# A nanobody against a bacterial nucleotidyltransferase

An aspartate sits on a strand of this bacterial nucleotidyltransferase, in an acidic patch flanked by hydrophobic side chains. It was the centre of the site for a nanobody whose sequence was edited round by round. All structures and outcomes here were computed, and none was measured in an experiment.

Target sequence: MIQIPQKEIEALCKKWKIDNLSLFGSALRKDFSEKSDVDLLFTFSKKVRYGFFELSKIQMELEKLLGRNVDLVSKKGIEASRNHLRREEILKSARVIYEER

Starting nanobody: QVQLVESGGGLVRPGGSLRLSCAASGSTDLIRRMGWYRQAPGKQRELVARISKLGLTRYADSVKGRFTISRDNAKNAVYLQMNSLKPEDTAVYYCNAREPGYDELNYWGQGTQVTVSS

Numbering runs sequentially along each chain, without an antibody scheme. At the start, binder R33, R50 and R98 formed salt bridges across the patch of target D37, D39 and D71, while binder L54 and L56 lay against hydrophobic surface. Each round applied its swaps to the baseline, the best design so far.

## Round 1: L30→Q + G101→R + E104→Q

Computed binding fell sharply. Binder L30 in CDR1 had rested on target S81, N83 and R86. In CDR3, G101 had shared a backbone hydrogen bond with target S26, and E104 had paired with target R29. The variant had no reliable pose, so no single swap could be blamed.

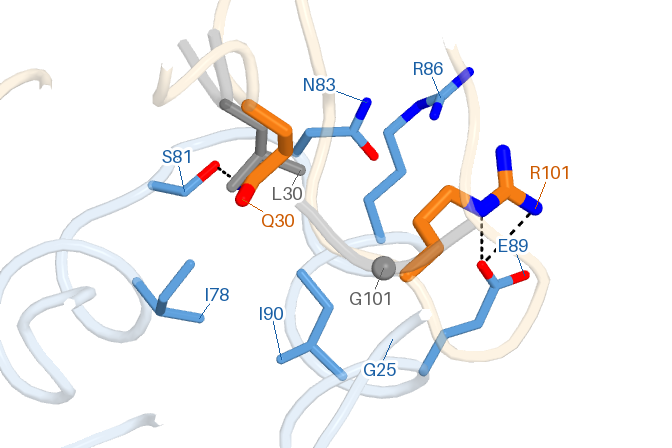
L30→Q + G101→R near target G25, S81, N83 and R86, with old side chains gray, new ones orange and target residues blue. The close-ups each come from a single predicted structure, whose polar contacts are dashed; the text goes by what most predictions agree on, which may be fewer bonds.

## Round 2: R32→K

Computed binding went down. In CDR1, the arginine had hydrogen-bonded to the backbone of target G77, whereas lysine only grazed target V73 and I78. Binder L54 also lost its packing against target L72, and new hydrogen bonds elsewhere evidently did not compensate. Keeping the charge was not enough.

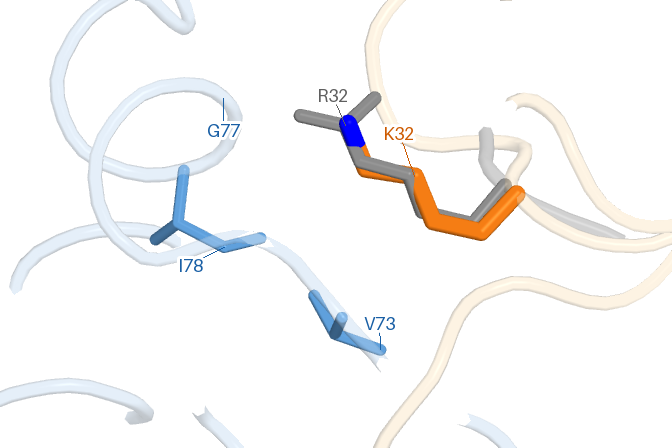
R32→K beside target V73, G77 and I78.

## Round 3: D29→S + G55→A + P100→L

This combination lowered computed binding. Serine in CDR1 lost the aspartate's hydrogen bond to the backbone of target R82, and alanine in CDR2 brushed target F52 as glycine had. Leucine in CDR3 reached beyond target F24 to V73, I78 and I90, but lacked proline's backbone hydrogen bond to target R86. Binder R98 also parted from target D71. The swaps' separate effects remained unknown.

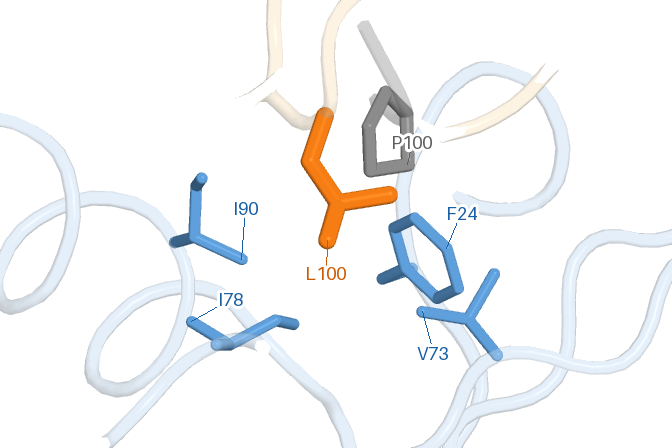
P100→L among target F24, V73, I78 and I90.

## Round 4: D29→Y

With tyrosine here, computed binding dropped. The aspartate had lain against target S81 and hydrogen-bonded to the backbone of R82, while the ring merely leaned on R82. A small hydrogen-bond acceptor probably suits this target loop better.

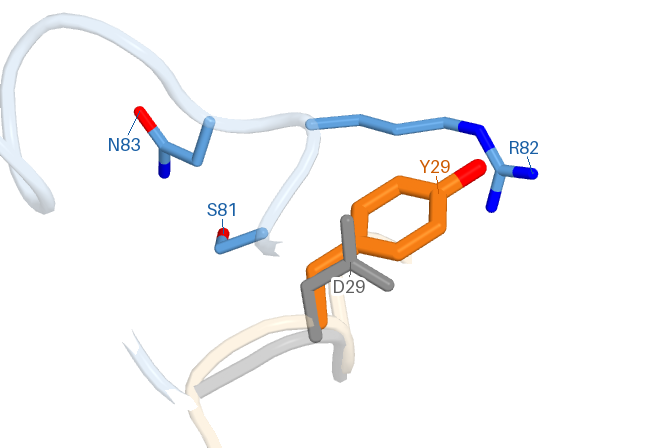
D29→Y beside target S81, R82 and N83.

## Round 5: T28→I

Computed binding stayed about level, and the swap was not kept. Neither side chain at this CDR1 position touched the target consistently, so the added hydrophobicity apparently had no partner.

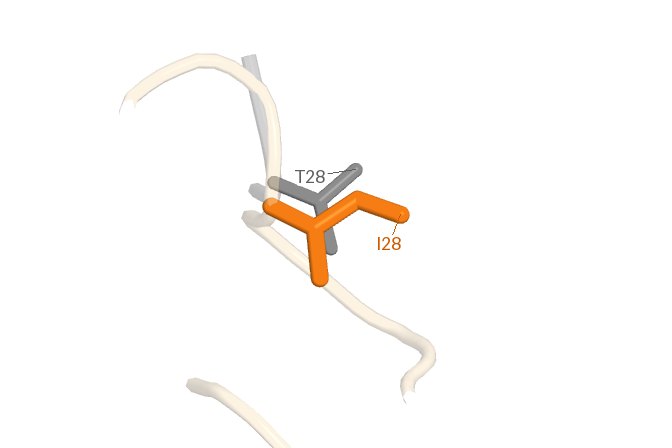
T28→I, with no target residue close enough to draw.

## Round 6: R58→Y + E104→W + L105→E

A large fall in computed binding followed. Binder R58 in CDR2 had formed a salt bridge with target E63 and a hydrogen bond with N69. In CDR3, E104 had paired with target R29, and L105 had skimmed R86. Tyrosine cannot replace an arginine's charge, but with several swaps and no trustworthy pose, the cause stayed open.

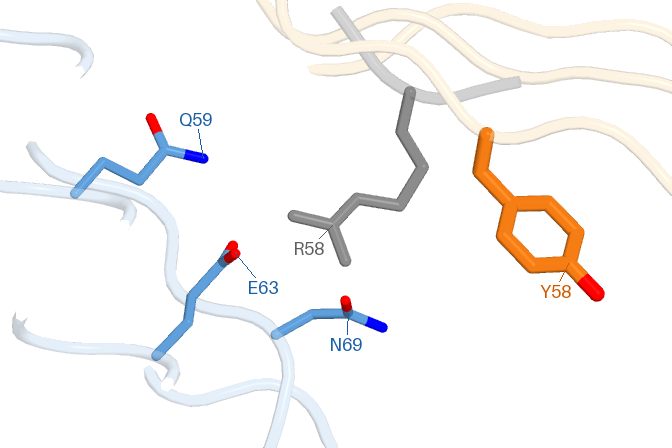
R58→Y near target Q59, E63 and N69.

## Round 7: L54→K

This swap alone sent computed binding far down. The CDR2 leucine had nestled against target F42 and L72, and the lysine variant found no dependable pose. Placing a charge against such hydrophobic strand residues probably costs the side chain its water without supplying a partner.

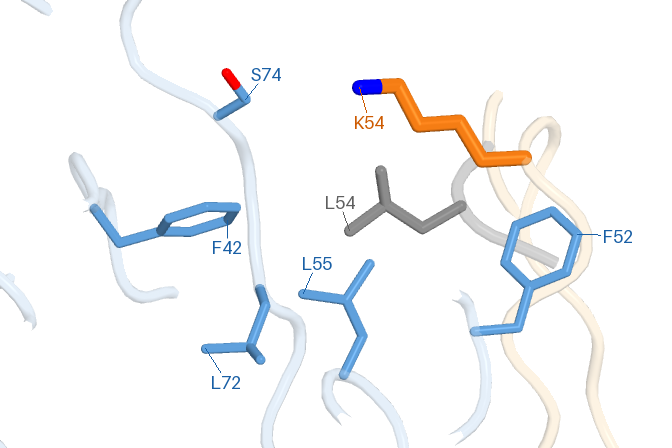
L54→K among target F42, F52, L55 and L72.

## Round 8: L54→M + G55→A + P100→G

Computed binding declined, and the pose was too uncertain to interpret. Binder L54 had contacted target F42 and L72, G55 had grazed F52, and P100 had rested on F24. Methionine preserves hydrophobicity, but it and the new glycine both add flexibility. That may have mattered, although no swap was isolated.

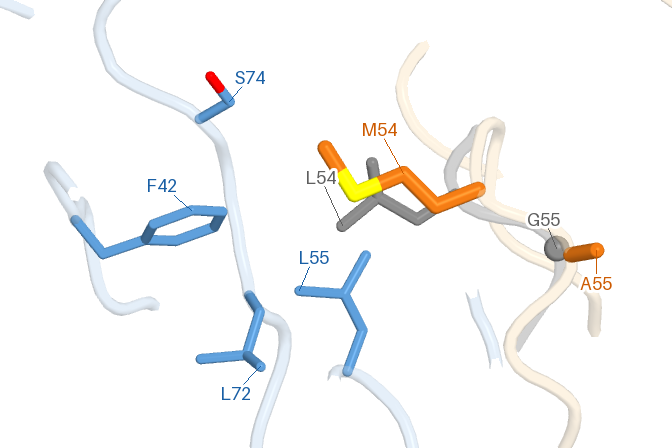
L54→M + G55→A near target F42, L55 and L72.

## Round 9: P100→F

Phenylalanine brought computed binding down. It kept proline's contact with target F24 and the backbone hydrogen bond to R86, and added packing against V73, I78 and I90. However, binder R98 lost its salt bridges to target D39 and D71, and binder R32 left target G77 to take them over. As with leucine, extra bulk seemed to disturb the neighbouring charge network.

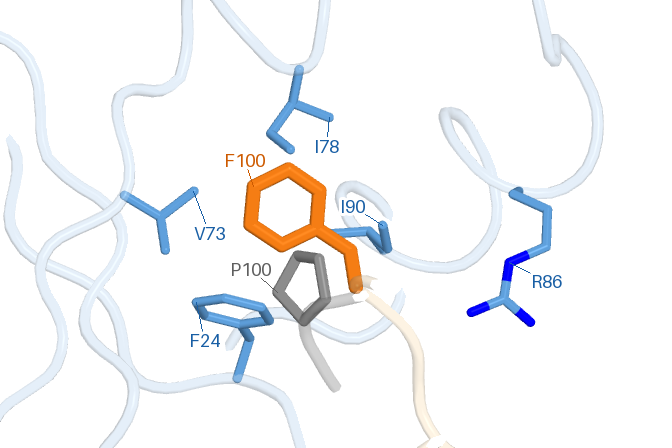
P100→F among target F24, V73, I78, R86 and I90.

## Round 10: R32→S

Computed binding hardly moved, and the baseline stood. Serine exchanged the arginine's hydrogen bond to the backbone of target G77 for one to target D71. This position evidently needed no positive charge, and a replacement hydrogen bond may explain why serine fared better than lysine.

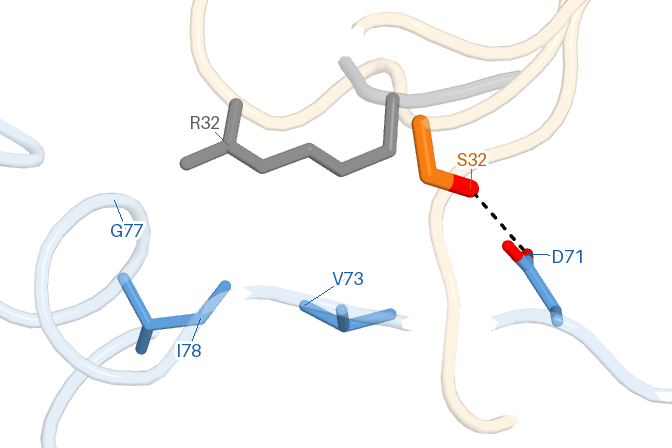
R32→S beside target D71, V73, G77 and I78.

## Round 11: E104→S

Computed binding went up, and this design became the baseline. The CDR3 glutamate had formed a salt bridge with target R29, while serine made no lasting contact. Nearby, binder Y102 left target G25, settled against L28 and gained a backbone hydrogen bond to R29. Binder G101 lost its bond to target S26, and binder R32 gained packing against target V73.

In this baseline, binder D103 paired with target R29. The gain may therefore have come from letting the loop settle differently, rather than from any contact of the serine.

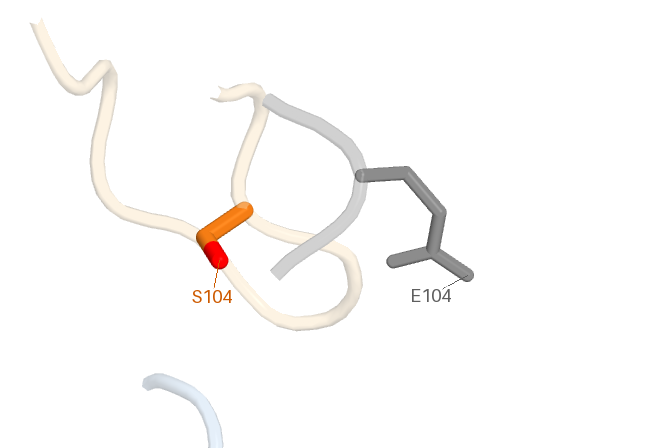
E104→S, with the old binder laid onto the new pose and no target residue close enough to draw.

## Round 12: D29→S + L56→Y + Y102→S

Computed binding plunged, and no credible pose remained. Binder D29 had held target S81 and R82, L56 in CDR2 had lain along the helix bearing target F52, L55, S56 and Q59, and Y102 in CDR3 had covered target L28 and R29. The swaps altered separate parts of the interface, and any of them could have been responsible.

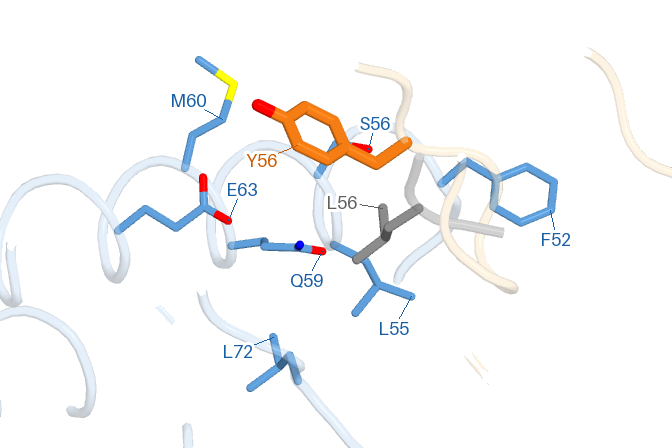
L56→Y near target F52, L55, S56 and Q59.

## Round 13: R98→K

The result was lower computed binding. The CDR3 arginine had bridged target D39 and D71, but lysine made no stable contact. Arginine's broad guanidinium group can span neighbouring carboxylates, which lysine's shorter reach and single amine probably could not do here.

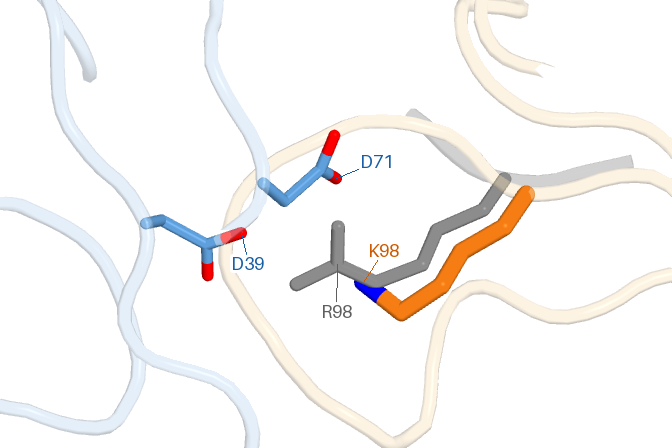
R98→K beside target D39 and D71.

## Round 14: G55→P

Proline reduced computed binding. Both residues only brushed target F52, so local contacts did not explain the drop. Farther away, binder R32 lost target V73 and binder Y102 lost target L28. Proline may have strained a CDR2 turn suited to glycine.

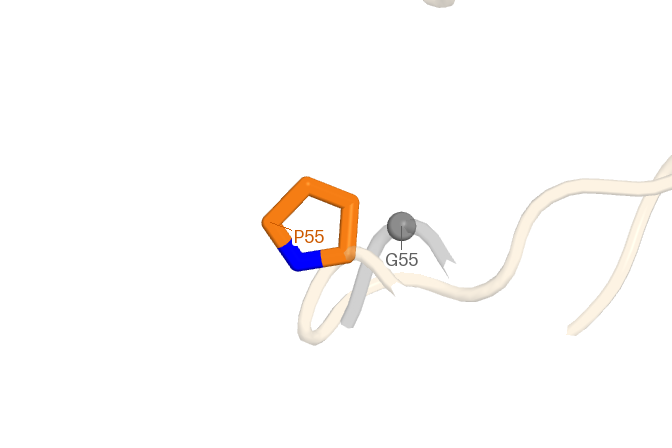
G55→P, with no target residue close enough to draw.

## Round 15: D103→S

Computed binding was essentially unchanged, so the swap was not carried forward. This CDR3 position gave up its salt bridge with target R29 and gained a backbone hydrogen bond to target R86. The acidic side chain appeared dispensable.

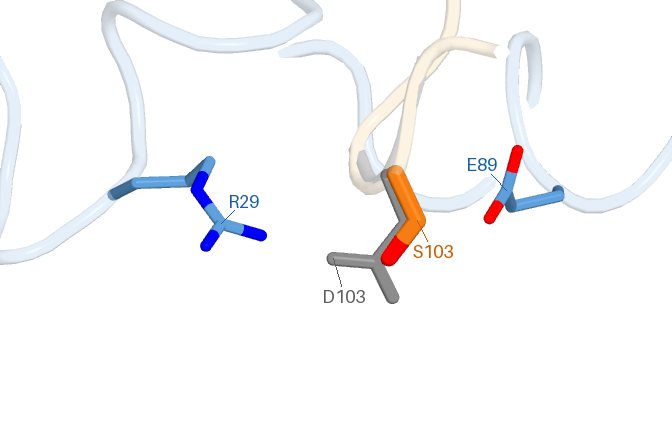
D103→S near target R29 and E89.

## Round 16: R33→K + R58→P + R98→P

Together these swaps drove computed binding steeply down, leaving no reliable pose. Binder R33 in CDR1 had paired with target D37 and D71, R58 with E63, and R98 with D39 and D71. Losing so much charge pairing was a likely cause, though the prolines could also have distorted the backbone.

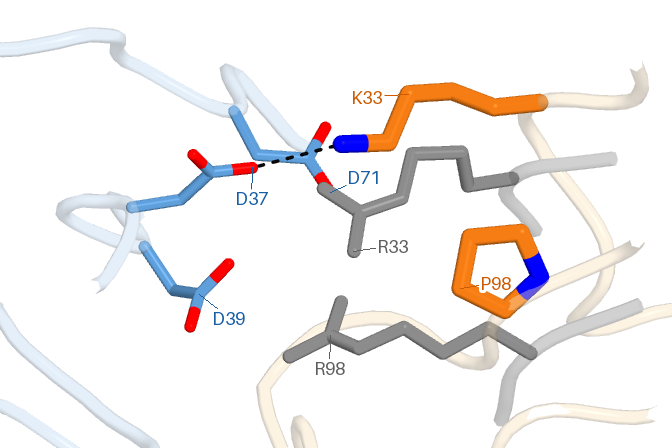
R33→K + R98→P beside target D37, D39 and D71.

## Round 17: L30→Y

Computed binding went down by a wide margin. Tyrosine kept leucine's packing against target S81, N83 and R86, and even added hydrogen bonds to S81 and the N83 backbone. Yet binder D29 lost its packing on target S81, R32 lost target V73, and P100 lost its bond to target R86. The ring may have displaced its neighbours, though the contacts only partly explain so large a fall.

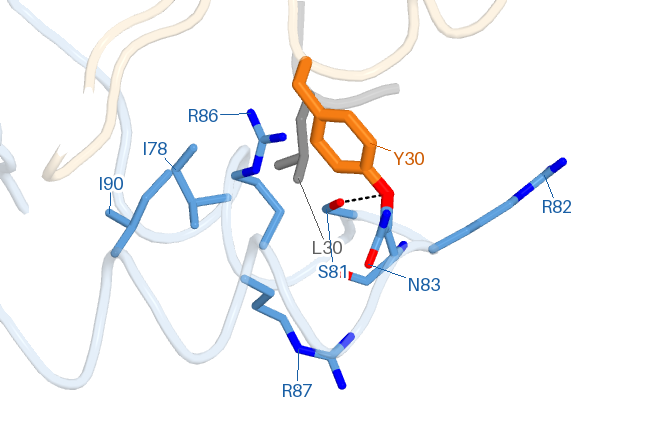
L30→Y among target I78, S81, N83 and R86.

## Round 18: R32→N + T57→P + D103→P

Computed binding rose, and all three swaps entered the baseline. Asparagine kept the packing against target V73 and traded the hydrogen bond to target G77 for one to D71. Position 57 in CDR2 had no persistent contact before or after. P103 exchanged the salt bridge with target R29 for a backbone hydrogen bond to R86, while binder P100 gained target V73.

Serines at binder 32 and 103 had made similar bonds without a gain. The prolines may have stiffened the binder, but no swap could be credited alone.

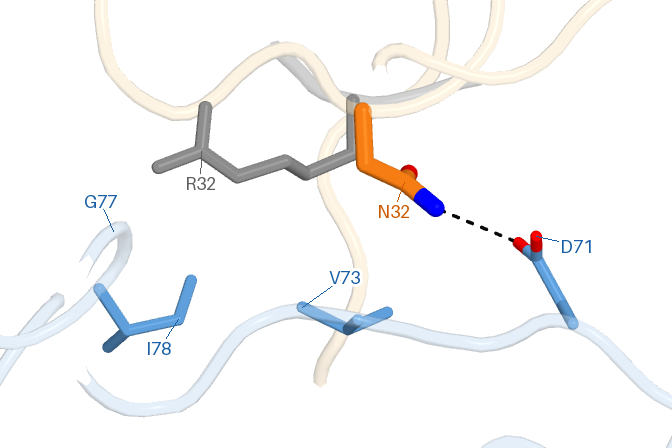
R32→N beside target D71, V73, G77 and I78.

## The resulting design

The best design came from round 18 and carried R32→N + T57→P + D103→P + E104→S. Its computed binding was far above the start's, although the modelled interface was only moderately certain.

Final nanobody: QVQLVESGGGLVRPGGSLRLSCAASGSTDLINRMGWYRQAPGKQRELVARISKLGLPRYADSVKGRFTISRDNAKNAVYLQMNSLKPEDTAVYYCNAREPGYPSLNYWGQGTQVTVSS

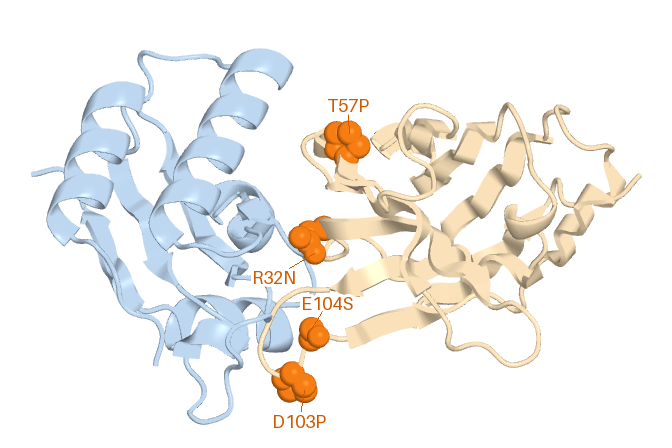
The whole final complex, with the target pale blue, the binder pale orange and side chains that differ from the start as orange spheres.

## What this target wants from a binder

The predictions favored arginines facing the target's acidic residues: binder R33, R50 and R98 at D37, D39 and D71, and binder R58 at E63. The evidence was clearest at 98, where even lysine fell short. Binder R50, and E99 opposite target R86, kept their salt bridges but were never varied.

Moderately sized hydrophobic side chains carried the packing: binder L54 on target F42 and L72, L56 along the helix at target L55, L30 near target N83 and R86, and P100 on target F24. Binder D29 hydrogen-bonded to the target's S81–R82 loop, and Y102 covered target R29. A small polar residue at binder 32 could reach target D71, glycine suited 55, and serine was preferred to glutamate at 104.

The predictions disfavored lysine at binder 32, 54 or 98, proline at 55, and aromatic rings at 29, 30 or 100. Extra contacts at one position did not raise computed binding when they came with losses among its neighbours.